Ranking nanobody variants against a protein adenylyltransferase

The target, a protein adenylyltransferase: MARIYVDKESIAAFCHKHHIRRLSLFGSVLREDFAPDSDIDVLADFEPGHFPGLFGISRMERELSAILEGRRIDLRTAEDLSRYFRDDVLKEAEVQYAQG

The starting nanobody: QVQLQESGGGLVQAGGSLRLSCTTSGFTSSSYTNSWFRQAPGEEREFVGAIGRHGGSTGYADSVEGRFTISRDNAKNTFYLQMNSLKTEDTAVYYCARLRPRSTWLEEPEEYDVWGQGTQVTVSS

Co-folded model of the target and the binder:
């Protein structure tokens, strides 16, 4: 369960703008070791053909930071997670937005 | 001690290729965005390109996109700038740098907290 406030309308608008089919939180934001200076780990599943590149990712991290209490954002995709880490992330992730 | 060191610079004819290396120590380079900048005499440092944390997404300045490629070898603590189709305007001192963990402003030199010493690239016509 996320330990920060998540404005669902803002998240949905963000996902529509950036062609994201599913957006989830994972990592320490869901656990008791979440600290005031912890990053917010975010997993995004993009629509095919809409992958943003590094500049797009950096822009999205700034936008998500503004939505998520000004916290630093670490935006990841399933493809950039290691095979070892990916299964654990998918088990623990908490969905904040999903299309249909 | 956190350090970055460039190598591979030199003289090359226009249309040629050159590969620069940046060897890192004192930190886990894949946990940071690492970038290349360049500086011609009398000019400010100019962003060339970056390789992101984790999955290694890249981004490039418009002036080099399609010609330059950044890659990373985590086992060697090294990242690279492959420069193809070189032009005389690519002549500069090339620097590698590490982005501050809290920054999302990739093109701003002041957002980088560790710099290499630079390596000269000279492209002759």
């Amino acid at each position: 369960m996320a330990r920060i406030y998540v404005d669902k309308e803002s998240i949905a608008a963000f996902c529509h703008k950036h062609h994201i089919r599913r957006l989830s939180l994972f990592g320490s934001v869901l656990r008791e070791d979440f600290a005031p200076d912890s990053d917010i780990d975010v997993l995004a599943d993009f629509e095919p053909g809409h992958f943003p590149g590094l500049f797009g990712i950096s822009r999205m991290e700034r936008e998500l930071s503004a939505i998520l209490e000004g916290r630093r954002i670490d935006l990841r995709t399933a493809e950039d997670l290691s095979r070892y880490f990916r299964d654990d992330v998918l088990k623990e992730a908490e969905v904040q937005y999903a299309q249909g | 001690q956190v350090q970055l060191q460039e190598s591979g610079g030199g003289l090359v004819q226009a249309g040629g290729s050159l590969r620069l290396s940046c060897t890192t120590s004192g930190f886990t380079s894949s946990s940071y965005t690492n970038s290349w900048f360049r500086q011609a005499p009398g000019e400010e440092r100019e962003f060339v390109g970056a390789i992101g944390r984790h999955g290694g997404s890249t981004g490039y300045a418009d002036s080099v996109e399609g010609r330059f490629t950044i890659s990373r070898d985590n086992a060697k603590n090294t990242f690279y700038l492959q420069m193809n189709s070189l032009k005389t305007e690519d002549t500069a001192v090339y620097y590698c740098a590490r982005l501050r963990p809290r920054s999302t402003w990739l093109e701003e030199p002041e957002e980088y907290d560790v710099w290499g010493q630079g390596t000269q690239v000279t492209v002759s016509s």

The target site combines a hydrophobic helical patch at Leu54 and Phe55 with acidic residues (Asp39, Glu61, Asp74, Glu79, Asp80) and arginines (Arg62, Arg72, Arg76). The nanobody meets it mainly through its CDR2 and CDR3 loops. Numbering runs sequentially along each chain, not by an antibody scheme.

All structures and outcomes here are model predictions, plausible but untested. Each design is built from and compared with the reference, the best design so far.

Problem: What does Arg53→Asn do in CDR2?

Solution: It ranks worse. Arg53 forms salt bridges with the target's Glu61 and Asp74, which a short, neutral asparagine cannot make. That is the likely cost, though the variant has no reliable pose.

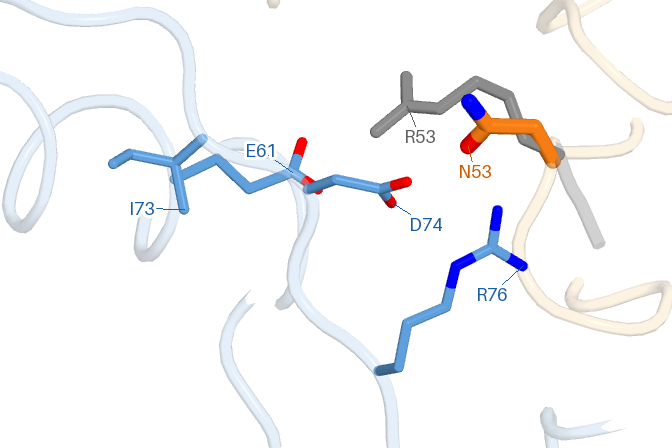
Arg53→Asn near target Glu61 and Asp74, with the old side chain gray, the new one orange and target residues blue. These views use one predicted model apiece and draw its polar contacts as dashes; the discussion ignores those that don't recur across predictions.

Problem: How does Gly59→Arg fare with Leu106→Tyr?

Solution: The design scores far below the reference. Gly59 grazes the target's Leu54 and Phe55, while Leu106 in CDR3 rests against both and Ser58. Larger side chains may crowd this patch, but their placement is uncertain.

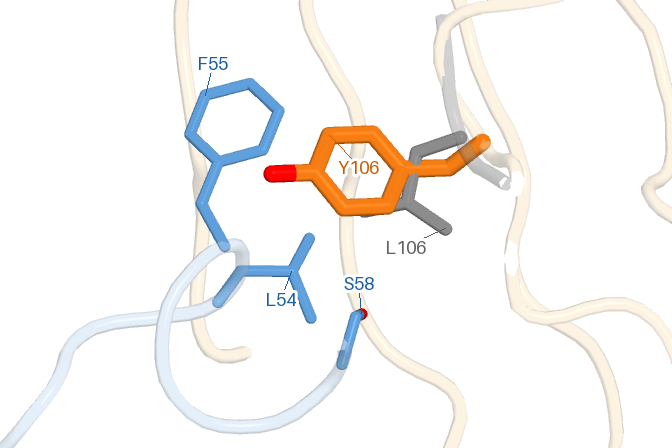
Leu106→Tyr laid onto the reference pose, beside target Leu54, Phe55 and Ser58.

Problem: What about Ser57→Leu with Pro101→Tyr?

Solution: This is a far better predicted binder and becomes the reference. Leu57 keeps serine's contact with target Leu54 but offers a more hydrophobic surface. In CDR3, proline only brushes target Arg72, whereas tyrosine hydrogen-bonds to target Asp39. Either change or both could be responsible.

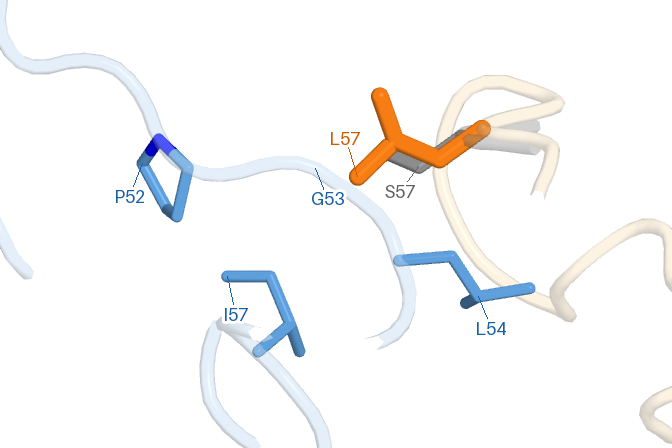
Ser57→Leu beside target Leu54 and Ile57.

Problem: Does His54→Glu suit CDR2?

Solution: It is computed to be strongly unfavorable. Histidine's packing against target Asp80 gives way to a salt bridge with target Arg76, and the binder's Thr104 loses contact with target Ser58. Placing an acid near the target's Asp74 and Asp80 may cost more than the bridge returns.

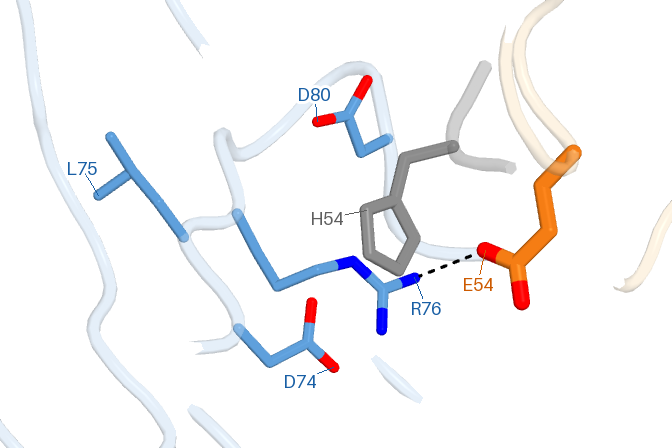
His54→Glu among target Asp74, Arg76 and Asp80.

Problem: What follows from Gly55→Arg and Glu107→Met?

Solution: The pair ranks better, and both are kept. Arg55 lies against target Asp80, which glycine hardly reaches, and Met107 takes over glutamate's contact with target Phe55. A cation by an acid and a nonpolar chain on a ring both make sense, but their effects cannot be separated.

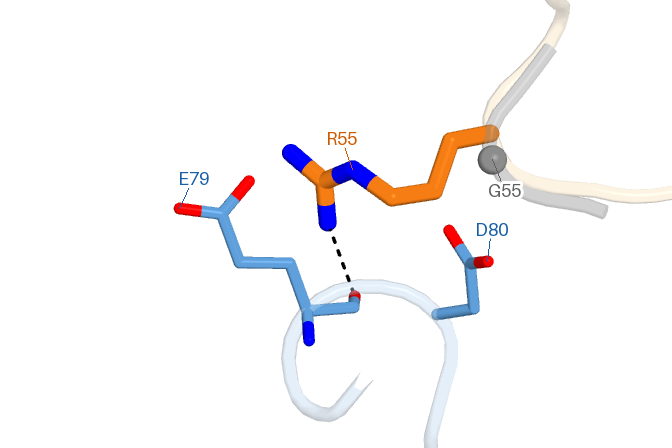
Gly55→Arg beside target Glu79 and Asp80.

Problem: How do Arg53→Asp and Leu57→Phe compare with the reference?

Solution: Together they rank far worse, with no dependable pose. Aspartate would put negative charge where Arg53 pairs with target Glu61 and Asp74, suggesting repulsion. Whether phenylalanine preserves leucine's contact with target Leu54 is unknown.

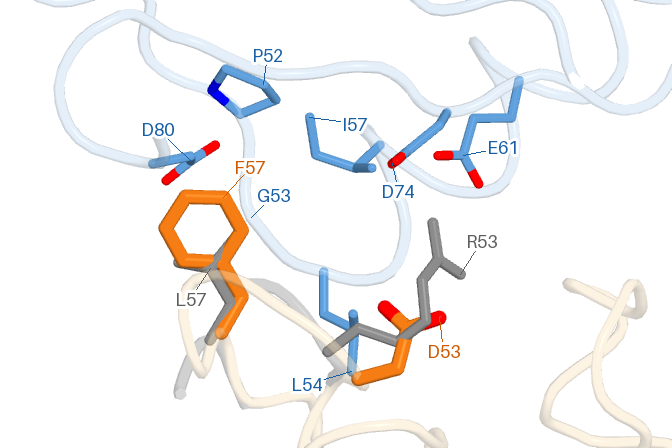
Arg53→Asp and Leu57→Phe laid onto the reference pose, near target Leu54, Glu61 and Asp74.

Problem: And Arg53→Leu with Tyr101→Val?

Solution: The result is a much poorer predicted binder. Leu53 loses arginine's salt bridges and finds no lasting partner. Val101 still brushes target Arg72 but gives up a light touch on target Asp39, which the binder's Arg102 now packs against. The missing bridges are the likelier cause.

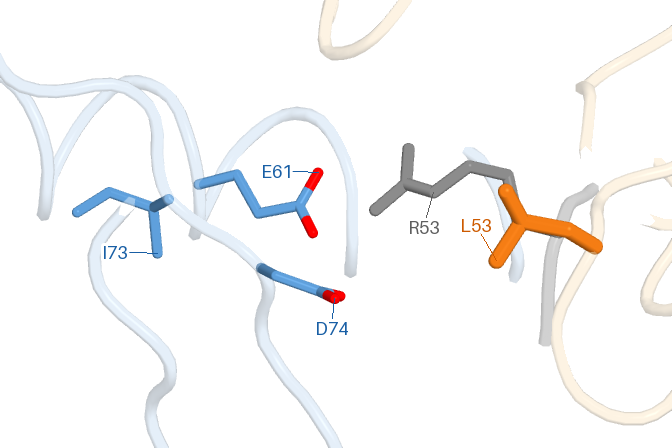
Arg53→Leu near target Glu61 and Asp74.

Problem: What happens with His54→Asn and Leu57→Trp?

Solution: The design scores far below the reference. His54 hydrogen-bonds to target Asp74 and lies against Arg76 and Asp80; asparagine instead bonds to the target's Asp80 and Leu75 backbone. Tryptophan extends beyond target Leu54 to Pro52, Gly53 and Ile57. These plentiful contacts do not readily explain the drop.

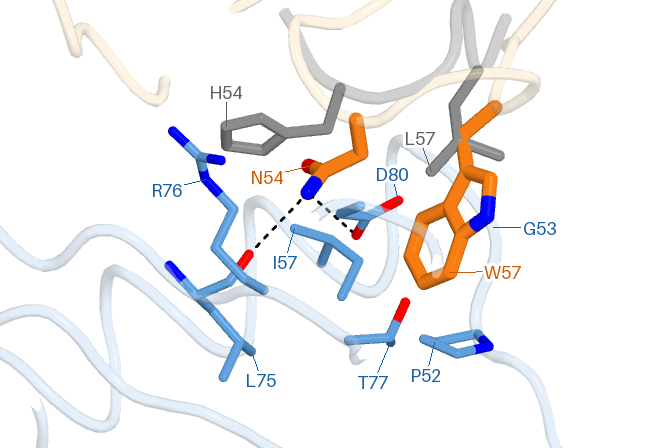
His54→Asn and Leu57→Trp with target Pro52, Ile57, Leu75 and Asp80.

Problem: What is the effect of Leu106→Ser?

Solution: It is computed to be highly unfavorable. Leucine covers the target's Leu54 and Phe55, and small, polar serine probably cannot, although the model does not settle on a pose.

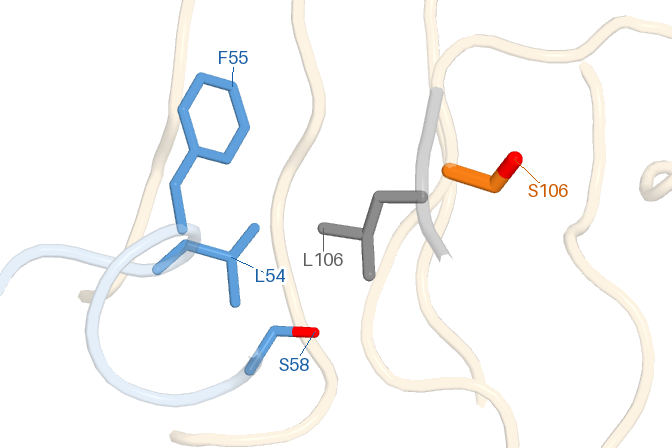
Leu106→Ser near target Leu54 and Phe55.

Problem: How does Thr104→Tyr do in CDR3?

Solution: It ranks worse. Both residues lie against target Arg62 and bond to it through their backbone. Tyrosine trades target Ser58 for Glu61 and adds a hydrogen bond to the target's Ile73 backbone. However, the binder's Arg53 now sits near target Arg76, and repulsion may offset the gain.

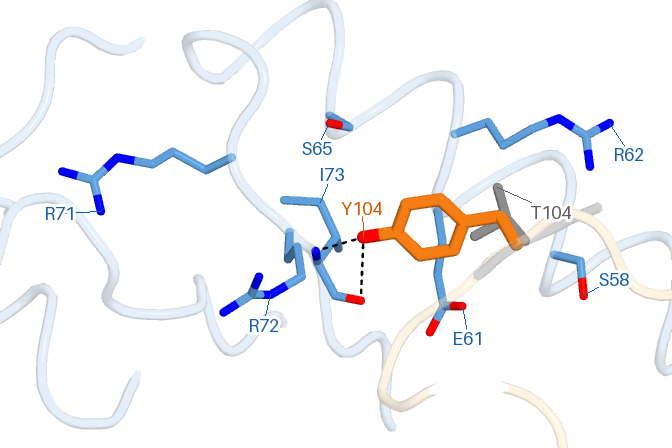
Thr104→Tyr among target Ser58, Glu61, Arg62 and Ile73.

Problem: Where do Arg55→Ile and Leu57→Ile land?

Solution: The pair scores below the reference. Position 55 adds target Glu79 to its Asp80 contact, and position 57 adds target Phe51 and Gly53 to Leu54, while the binder's His54 leaves Asp80. Losing a positive charge beside acids may outweigh the extra packing.

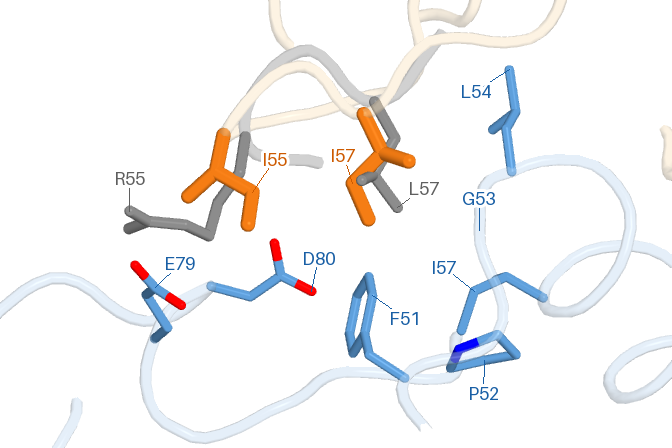
Arg55→Ile and Leu57→Ile with target Phe51, Leu54, Glu79 and Asp80.

Problem: What comes of Gly52→Leu with Arg55→His?

Solution: This is a far poorer predicted binder, and its pose is unresolved. Gly52 just grazes target Leu54 and may lack room for a side chain, while histidine would offer target Asp80 less charge than arginine does.

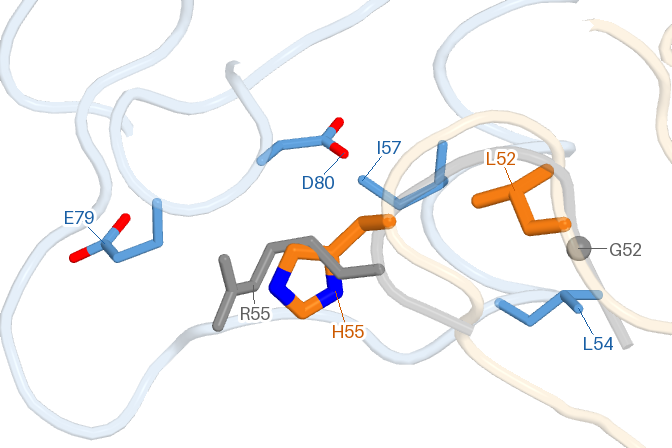
Gly52→Leu and Arg55→His laid onto the reference pose, near target Leu54 and Asp80.

Problem: How does Leu106→Gln fare?

Solution: It ranks far worse. Leucine's contacts with target Leu54 and Phe55 disappear, and nothing stable replaces them. Glutamine is similar in size, so polarity is the probable fault.

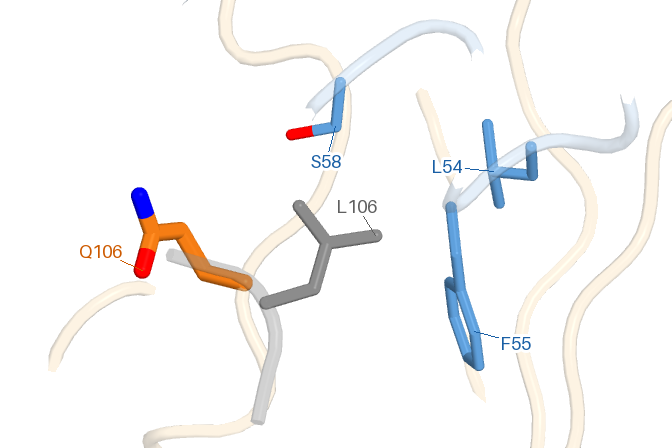
Leu106→Gln near target Leu54 and Phe55.

Problem: What does Arg100→Gly do in CDR3?

Solution: It scores above the reference and is carried forward. Neither residue holds a contact with the target, so the effect looks indirect. The binder's Tyr101 gains packing and a hydrogen bond with target Asp39, although its Arg102 loses a salt bridge to target Asp74 and its Arg53 nears target Arg72. Glycine may let the loop settle differently.

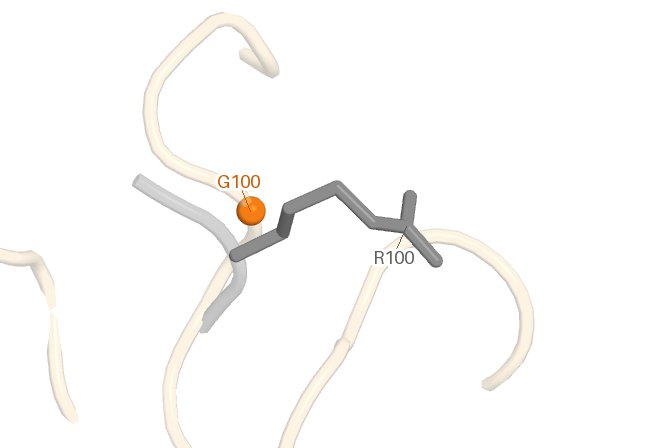
Arg100→Gly, with no target residue close enough to draw.

Problem: What about His54→Asp together with Arg102→Glu?

Solution: The combination is computed to be very unfavorable. Asp54 forms a salt bridge with target Arg76 but loses histidine's contacts with Asp74 and Asp80. Glu102 stays against target Arg72 without arginine's salt bridge to target Asp39 or its hydrogen bond to the Asp37 backbone. The binder's Tyr101 also stops packing against Asp39.

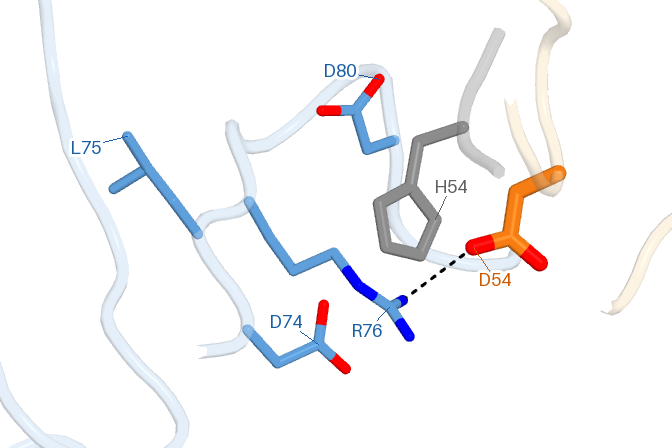
His54→Asp among target Asp74, Arg76 and Asp80.

Problem: And Arg102→Glu alone?

Solution: It ranks worse. The same links to target Asp37 and Asp39 vanish, though the binder's His54 gains a hydrogen bond to target Arg76. The drop is smaller than the pair's, suggesting that His54→Asp adds its own penalty.

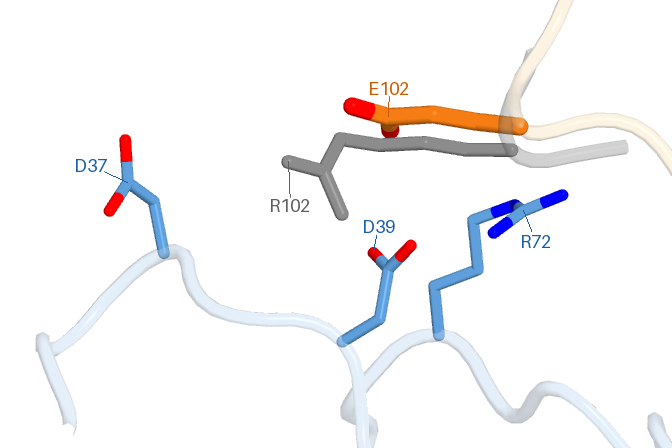
Arg102→Glu with target Asp37, Asp39 and Arg72.

Problem: How do Arg55→Asn and Tyr101→Asp perform?

Solution: They make a poorer predicted binder. Asn55 still touches target Asp80 but lacks the salt bridges that Arg55 now makes with it and Glu79. Asp101 gains a salt bridge to target Arg72 while giving up Asp39, and the binder's His54 loses target Asp74 and Asp80. The new bridge apparently cannot repay these losses.

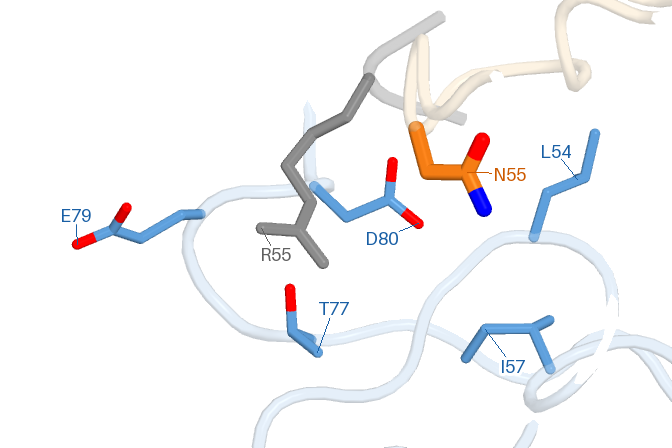
Arg55→Asn beside target Glu79 and Asp80.

The best design carries Gly55→Arg, Ser57→Leu, Arg100→Gly, Pro101→Tyr and Glu107→Met. It ranks far better than the start, and its interface is predicted with confidence.

Its sequence: QVQLQESGGGLVQAGGSLRLSCTTSGFTSSSYTNSWFRQAPGEEREFVGAIGRHRGLTGYADSVEGRFTISRDNAKNTFYLQMNSLKTEDTAVYYCARLGYRSTWLMEPEEYDVWGQGTQVTVSS

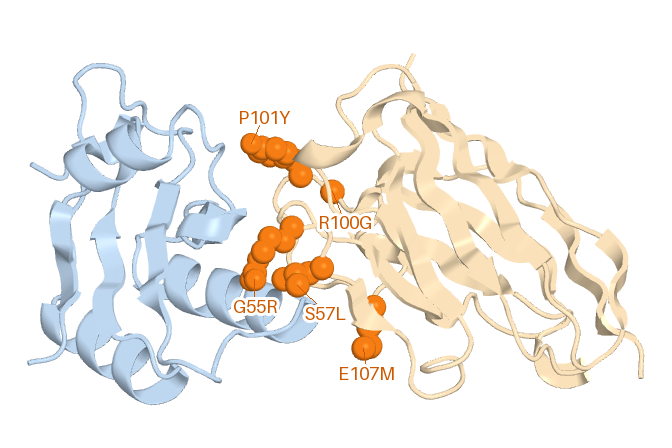
The final complex, target pale blue and binder pale orange, with side chains that differ from the start as orange spheres.

The predictions favor a binder that meets this target's acids with positive charge: Arg53 for Glu61 and Asp74, Arg102 for Asp39, and probably Arg55 for Glu79 and Asp80. Over the target's Leu54 and Phe55 they favor nonpolar side chains, most clearly Leu106, accompanied by Leu57, Met107 and framework Phe47. The binder's His54 and Tyr101 supply hydrogen bonds, its Thr104 and Trp105 rest on target Arg62, and glycine is preferred to arginine at 100. The evidence for positions 55, 57, 101 and 107 comes only from paired changes.

The predictions argue against replacing Arg53, placing acids at binder positions 54 or 102, making 106 polar, or enlarging 104 to tyrosine, even where the change creates a new contact.